Recognition of an archaeal N-acetyltransferase by a helical minibinder

The target is an N-acetyltransferase, or possibly one domain of it, from Candidatus Bathyarchaeota archaeon. All structures and changes in binding described here are computed, not measured.

Target sequence: MCRMITPLAGEVVIKYAEPENLPSIIEINRSELPENYPPSFFMDLLERFPNYFLVAVLAQTGEVVGYVMCRIEVGFPSEGGFSVVRKGHIVSLAVKKQFHGRGVGAILMKSVLDEMIRNSIDESFLEVRISNENAIRLYRKLGYEVVREIPHYYLDGTSGLLMVKKLR

Starting design: EEDEEEEEEEEAKLLRQAALYRKLFKKILSKFKKARKAARKSGKGSKSSRRYLLSLLEELVSLFEKLREIKDEHRKLRKKRYRRQQ

The predicted pose of the binder on its target:
């Protein structure tokens, strides 16, 4: 996978994550998000779903500036129904604060959604804090829609939104 | 005057602690890179190699948390000094 954007701070390239990226990915997760996973969880997802774990890197330096990691699930459609579908769960998406507002999050998401479409995944879903207006706006632009609110979903008592995008 | 000198000493201690943890962080990161390179050359992701890499990642997480705590303490000290100077 190779996708490029050219932000003001230099060219960003999207790549499949590799184990060598894990220290940087975990550092970004701990710096940018309240939902912090143990290292074994990051390693498990990278091992089990390598095509759905992407990093954004600066082309000149190789510095990791963002990541998206997903898992593939089999189940029923999130909006209801009895058909069996494959679902792409966006588990975590983070971009270093100094690179916010430059399209890095959008290109990470577009790249992993393209991967899901290429592999015949039927829908993608995610949970997002109801207070995270910037992320909700990004996901709506990508074609996700709110399906329901999940009261008190997060440990701090904040409600979450279940957002879904049909891919097929 | 005495309060200001005590605050400068406290700040110096925090900065020395942070420097020590940053040095250790770099050492563990170097070990991680070497271990991953060695695992790649053997051509096999062994269970013991995976376990070792995870142990190094856990150390890096612990150090990151310690550095964050020092950063928070330093920020509180700076706010305390700023309010006093108002």
């Amino acid at each position: 996978m190779c996708r490029m954007i050219t932000p003001l701070a230099g060219e960003v390239v999207i790549k499949y994550a590799e184990p060598e990226n894990l220290p940087s990915i975990i550092e970004i997760n701990r710096s940018e998000l309240p939902e912090n996973y143990p290292p074994s969880f990051f390693m498990d997802l990278l091992e089990r779903f390598p095509n759905y774990f992407l990093v954004a890197v600066l082309a000149q330096t190789g510095e990791v500036v963002g990541y998206v990691m997903c898992r593939i699930e089999v189940g029923f459609p999130s909006e209801g129904g009895f058909s069996v579908v494959r679902k792409g769960h966006i588990v975590s998406l983070a971009v270093k604060k100094q690179f916010h507002g430059r399209g890095v999050g959008a290109i990470l998401m577009k790249s992993v959604l393209d991967e899901m479409i290429r592999n015949s995944i039927d829908e993608s879903f995610l949970e997002v804090r109801i207070s995270n207006e910037n992320a909700i706006r990004l996901y709506r632009k990508l074609g996700y829609e709110v399906v329901r609110e999940i009261p008190h979903y997060y440990l701090d008592g904040t409600s979450g939104l279940l957002m879904v995008k049909k891919l097929r | 005057e005495e309060d200001e000198e005590e605050e400068e000493e406290e700040e110096a201690k925090l900065l020395r602690q942070a420097a020590l943890y940053r040095k250790l962080f770099k050492k563990i990161l170097s070990k991680f890179k070497k271990a991953r390179k060695a695992a790649r050359k053997s051509g096999k992701g062994s269970k013991s190699s995976r376990r070792y890499l995870l142990s190094l990642l856990e150390e890096l997480v612990s150090l990151f948390e310690k550095l964050r705590e020092i950063k928070d303490e330093h920020r509180k000290l700076r706010k305390k000094r700023y309010r006093r100077q108002q």

The 86-residue starting design lays two helices against a largely helical face of the target. From the first, L29 and F32 rest on target P23, while R36 and R40 form salt bridges with target E20. From the second, L54, L57 and V61 cover target P39 and its surroundings, and F64 lies against target E27, R30 and S31. Binder R50 pairs with target D44 and E47, and binder E65 with target R30. All mutations are in the binder, and each trial builds on the running best, initially this design.

Trial 1. The variant with V to Y at position 61 and R to N at position 68 shows poorer predicted binding. Binder V61 sits against target R30 and P39, and R68 only grazes R30. The variant has no reliable placement. A tyrosine may be too large for the valine's site, though its effect is not separated from that of N68.

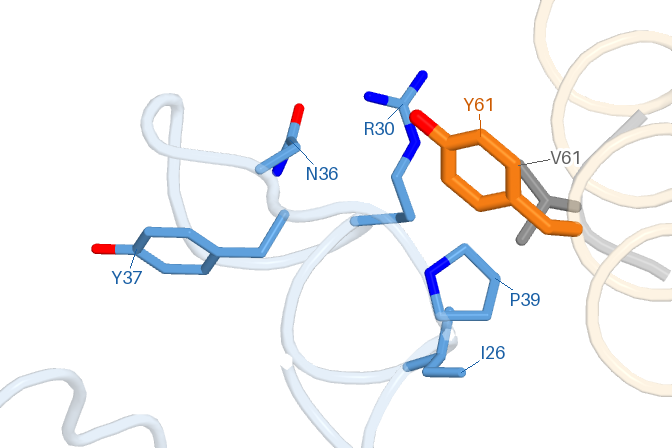
V to Y at position 61 near target I26, R30 and P39, with the old side chain gray, the new one orange and target residues blue. Dashes in these pictures mark polar contacts in a single prediction; the text goes by what most predictions agree on, which may be fewer bonds.

Trial 2. Our calculations indicate that L to I at position 53 with L to M at position 54 disfavors complex formation. Both sites keep their partners, 53 brushing target M43 and 54 covering P39, S40 and M43. Elsewhere, binder L29 and F32 lose target P23 as V61 gains it, so small differences in shape may disturb the seating of the first helix.

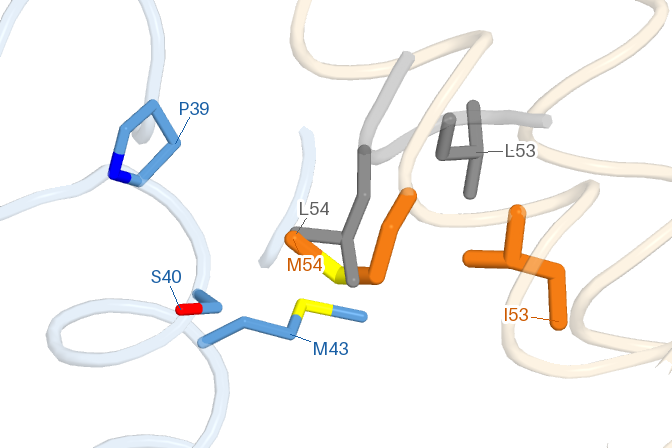
L to I at position 53 and L to M at position 54, with target P39, S40 and M43.

Trial 3. A variant with F to H at position 64 and R to Q at position 78 is predicted to be the stronger binder, and becomes the running best. Where F64 lies on target E27, R30 and S31, H64 meets P23 and S24 and hydrogen-bonds to E27. The pose shifts, bringing binder F25 onto target P23, L29 onto E20 and F32 onto M43. Position 78 has no lasting contact, so the likelier cause is histidine, a polar ring suited to polar neighbors.

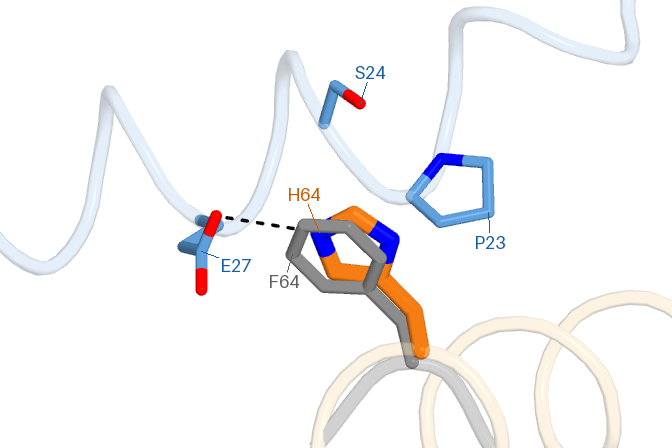
F to H at position 64 with target P23, S24 and E27, the old binder laid onto the new pose.

Trial 4. Relative to the running best, L to A at position 29 with R to A at position 68 seems, in the model, to strongly disfavor complex formation. In the shifted pose, binder L29 leans on target E20 and R68 forms a salt bridge with E27. Alanine is too short for either role, and no dependable pose emerges.

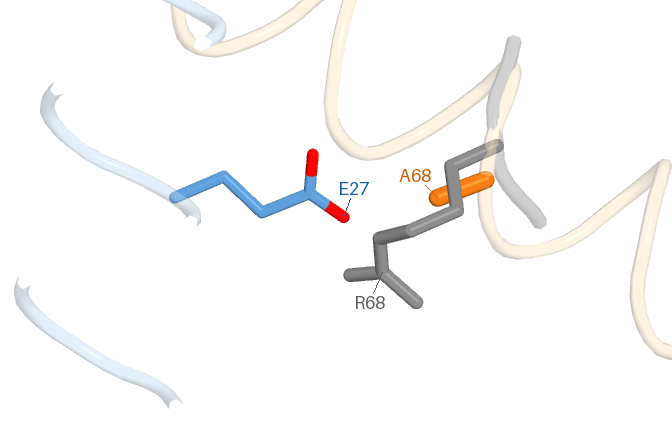
R to A at position 68, with target E27.

Trial 5. Introduced into the binder, R to K at position 36 and L to F at position 60 give a predicted affinity that is severely compromised. Binder R36 lies along target P19 and pairs with E47, while L60 just reaches P23. The variant cannot be placed with confidence. Since lysine keeps the charge, crowding by phenylalanine is a plausible but unproven cause.

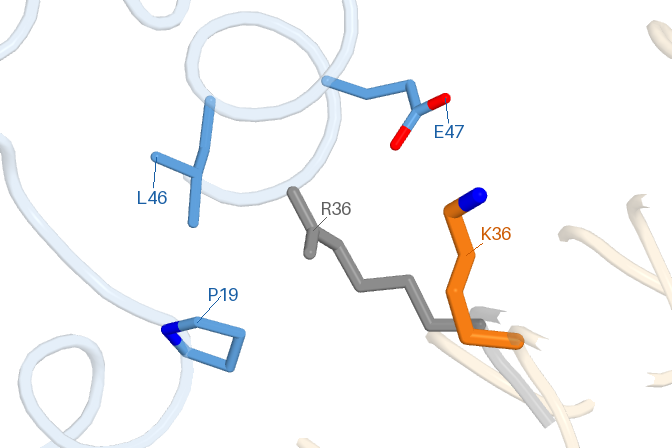
R to K at position 36 with target P19, L46 and E47, the variant laid onto the earlier pose.

Trial 6. The variant with R to H at position 50 and D to K at position 72 shows essentially unchanged predicted binding, and is not kept. The salt bridge from R50 to target D44 gives way to a hydrogen bond, and H50 also leans on target M43. Position 72 stays clear of the target. A polar partner for D44 may suffice without a full charge.

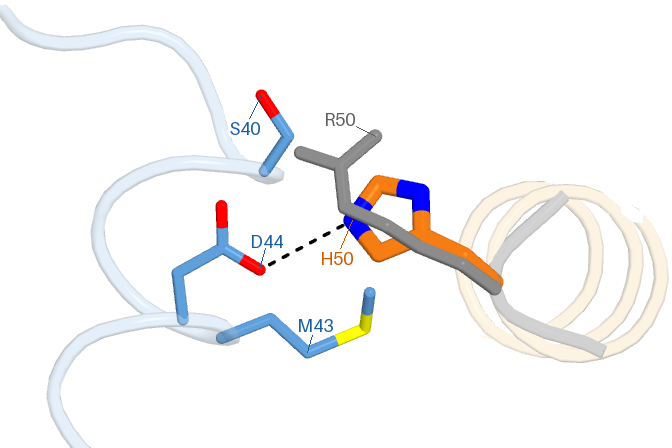
R to H at position 50, with target S40, M43 and D44.

Trial 7. Our calculations indicate that R to Q at position 36, R to M at position 68 and K to Y at position 71 are together about neutral toward complex formation, so the running best stands. Q36 gives up target P19 and replaces the salt bridge to E47 with a hydrogen bond. M68 only skims target E27, position 71 makes no lasting contact, and binder L29 gains target P19. Neither salt bridge appears indispensable, which casts suspicion on the loss of L29 in trial 4.

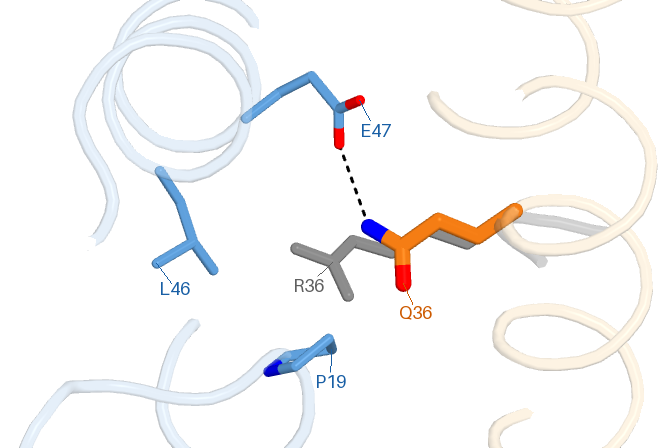
R to Q at position 36, with target P19, L46 and E47.

Trial 8. A variant with L to Q at position 54 and L to K at position 57 is predicted to be much the weaker binder. L54 covers target P39 and S40, and L57 nestles among L22, P39 and M43. The replacements yield no credible pose, probably because burying an amide and a charge on this mostly nonpolar patch strips them of water without compensation.

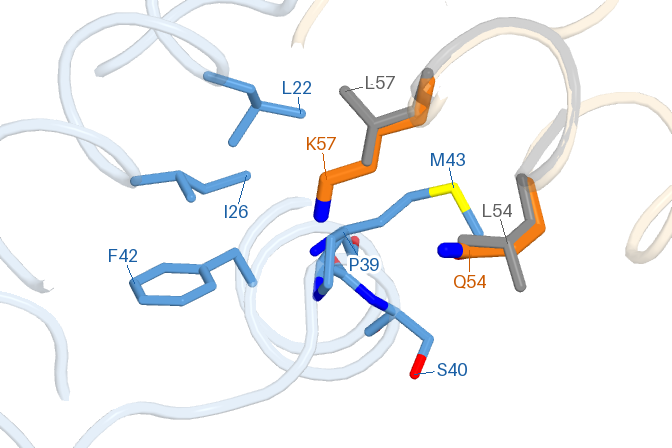
L to Q at position 54 and L to K at position 57 with target L22, P39, S40 and M43, the variant laid onto the earlier pose.

Trial 9. Relative to the running best, F to Y at position 32, K to T at position 33 and L to Y at position 54 seem, by calculation, to strongly disfavor complex formation. F32 spans target P19 and M43, K33 pairs with E20, and L54 covers P39 and S40. The variant's placement is uncertain. Added bulk, buried hydroxyls and a lost salt bridge could each contribute.

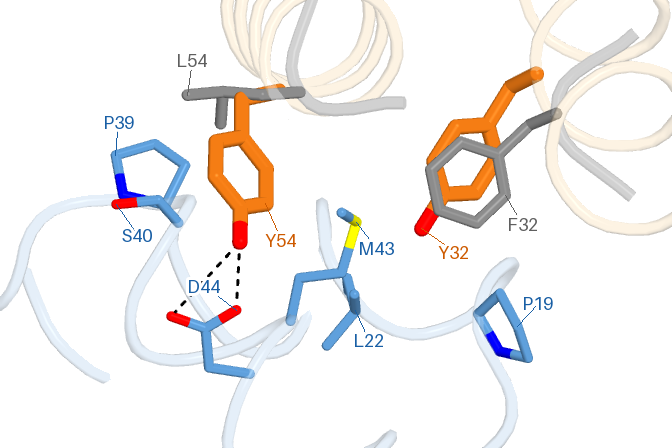
F to Y at position 32 and L to Y at position 54, with target P19, P39, S40 and M43.

Trial 10. Introduced into the binder, I to V at position 28, V to I at position 61 and H to Y at position 74 give a predicted affinity that is improved, and all are carried forward. V61 rests on target P23, whereas I61 also reaches I26 and P39. Binder L29 gains target P19, and H64 packs less against E27 but keeps its hydrogen bond. Positions 28 and 74 have no lasting contact, suggesting that isoleucine's extra carbon fills a nonpolar gap.

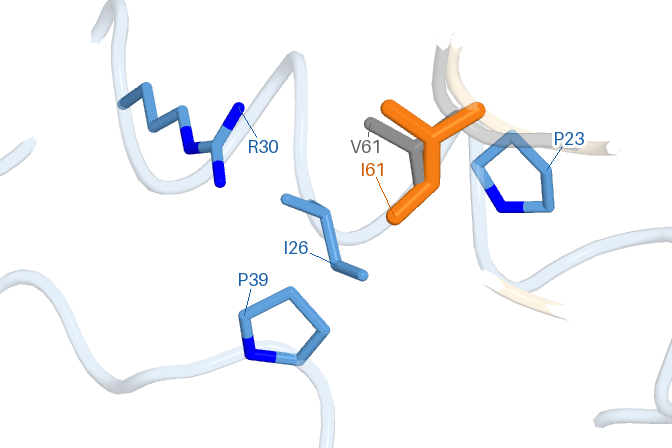
V to I at position 61, with target P23, I26, R30 and P39.

Trial 11. The variant with H to R at position 64 and E to T at position 65 shows far poorer predicted binding. R64 turns the hydrogen bond with target E27 into a salt bridge and hydrogen-bonds to S24, but approaches the positive target K96. T65 loses a faint contact with target R30. Despite some new packing elsewhere, binder F25, L29 and F32 lose target P23, P19 and M43, respectively. Repulsion and disturbed packing may outweigh the new bonds.

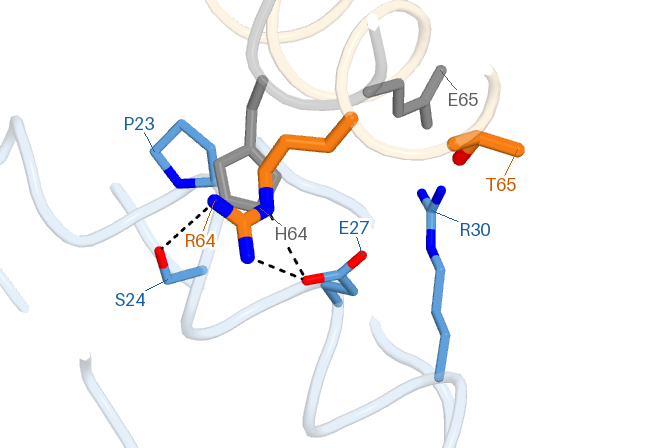
H to R at position 64 and E to T at position 65, with target P23, S24, E27 and R30.

Trial 12. Our calculations indicate that F to L at position 32 with R to L at position 50 strongly disfavors complex formation. L32 keeps target M43 but no longer reaches P19, and L50 offers nothing in place of the salt bridge to D44. Binder L53 and L54 also lose target M43 and P39, respectively. Both lost reach and lost polarity may matter.

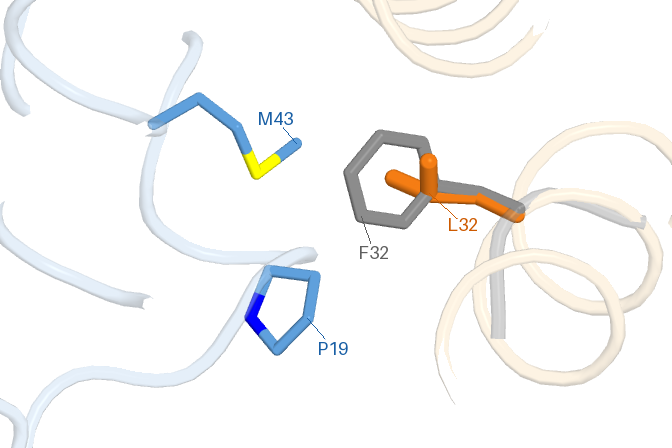
F to L at position 32, with target P19 and M43.

Trial 13. A variant with L to A at position 54 and E to L at position 58 is predicted to be by far the weaker binder. A54 leaves target P39 and S40 and merely brushes M43. L58 settles onto P39, which E58 only grazes, but apparently cannot make up for the missing leucine at 54.

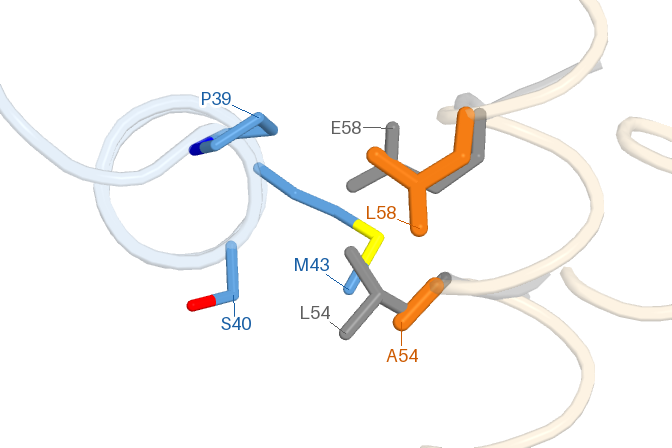
L to A at position 54 and E to L at position 58, with target P39, S40 and M43.

Trial 14. Relative to the running best, R to Q at position 36 with L to M at position 53 seems, in the model, to favor complex formation, and both are retained. Q36 again trades the P19 contact and E47 salt bridge for a hydrogen bond to target E47. M53, like L53, rests on target M43. The flexible methionine may fit more closely, but the contacts do not explain the gain.

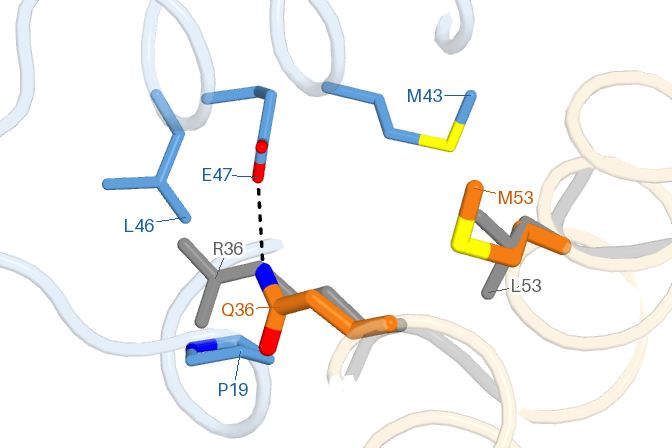
R to Q at position 36 and L to M at position 53, with target P19, M43 and E47.

Trial 15. Introduced into the binder, L to E at position 15 and K to Y at position 71 give a predicted affinity that is roughly conserved, and neither is adopted. Neither position engages the target steadily before or after, which fits the outcome.

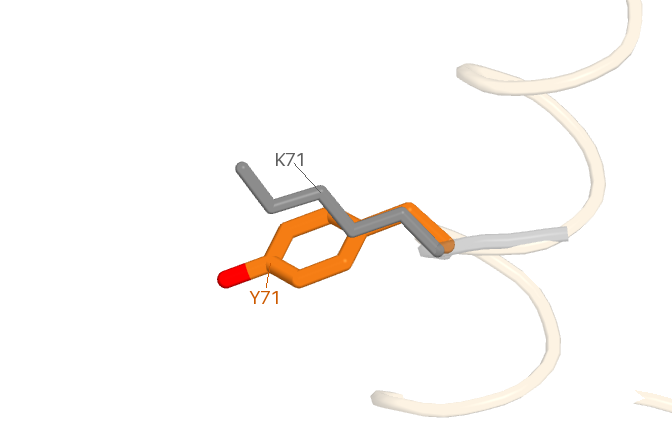
K to Y at position 71, with no target residue near enough to draw.

Trial 16. The variant with L to F at position 57 and H to D at position 64 shows much poorer predicted binding. L57 fits among target L22, P39 and M43, and H64 hydrogen-bonds to E27. No trustworthy pose remains. Phenylalanine may overfill the first site, while aspartate would set a negative charge beside E27.

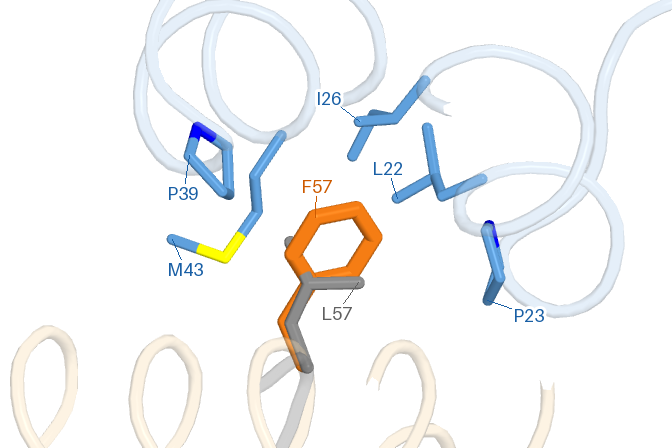
L to F at position 57 with target L22, P39 and M43, the variant laid onto the earlier pose.

The best design overall is that of trial 14, which combines the mutations of trials 3, 10 and 14. It has a confidently modelled interface and is predicted to bind far better than the start.

Final design: EEDEEEEEEEEAKLLRQAALYRKLFKKVLSKFKKAQKAARKSGKGSKSSRRYMLSLLEELISLHEKLREIKDEYRKLQKKRYRRQQ

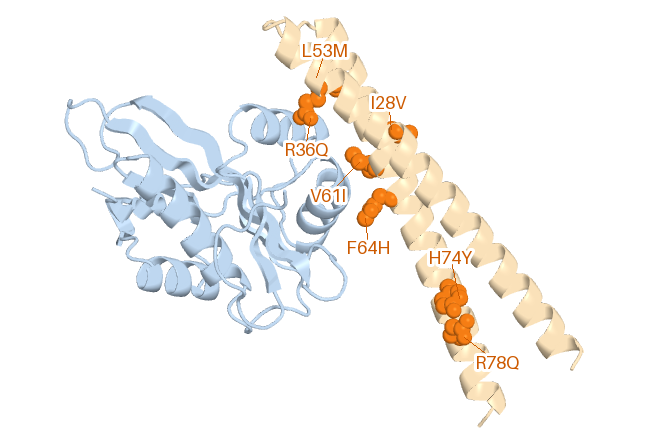
The final complex, with the target pale blue, the binder pale orange and side chains that differ from the start as orange spheres.

Against this target, the predictions favor a closely fitted nonpolar center. Binder F25, L29 and F32 cover target P23, P19 and M43, while M53, L54, L57 and I61 cover M43, P39, L22 and I26. Leucine is preferred at 54 and 57, phenylalanine at 32 and isoleucine at 61. Every variant that replaces L29, F32, L54 or L57 fares worse, although each carries other mutations too.

Around this center, the predictions favor polar partners for the target's acidic residues: binder K33 for E20, Q36 and R40 for E47, R50 for D44, and H64 and R68 for E27. A hydrogen bond can apparently stand in for a salt bridge at 36 and 50. The changes to avoid, on the same computed evidence, are polar groups or alanine in the center, larger aromatics at 54, 57, 60 or 61, a nonpolar residue at 50, and a charge of either sign at 64.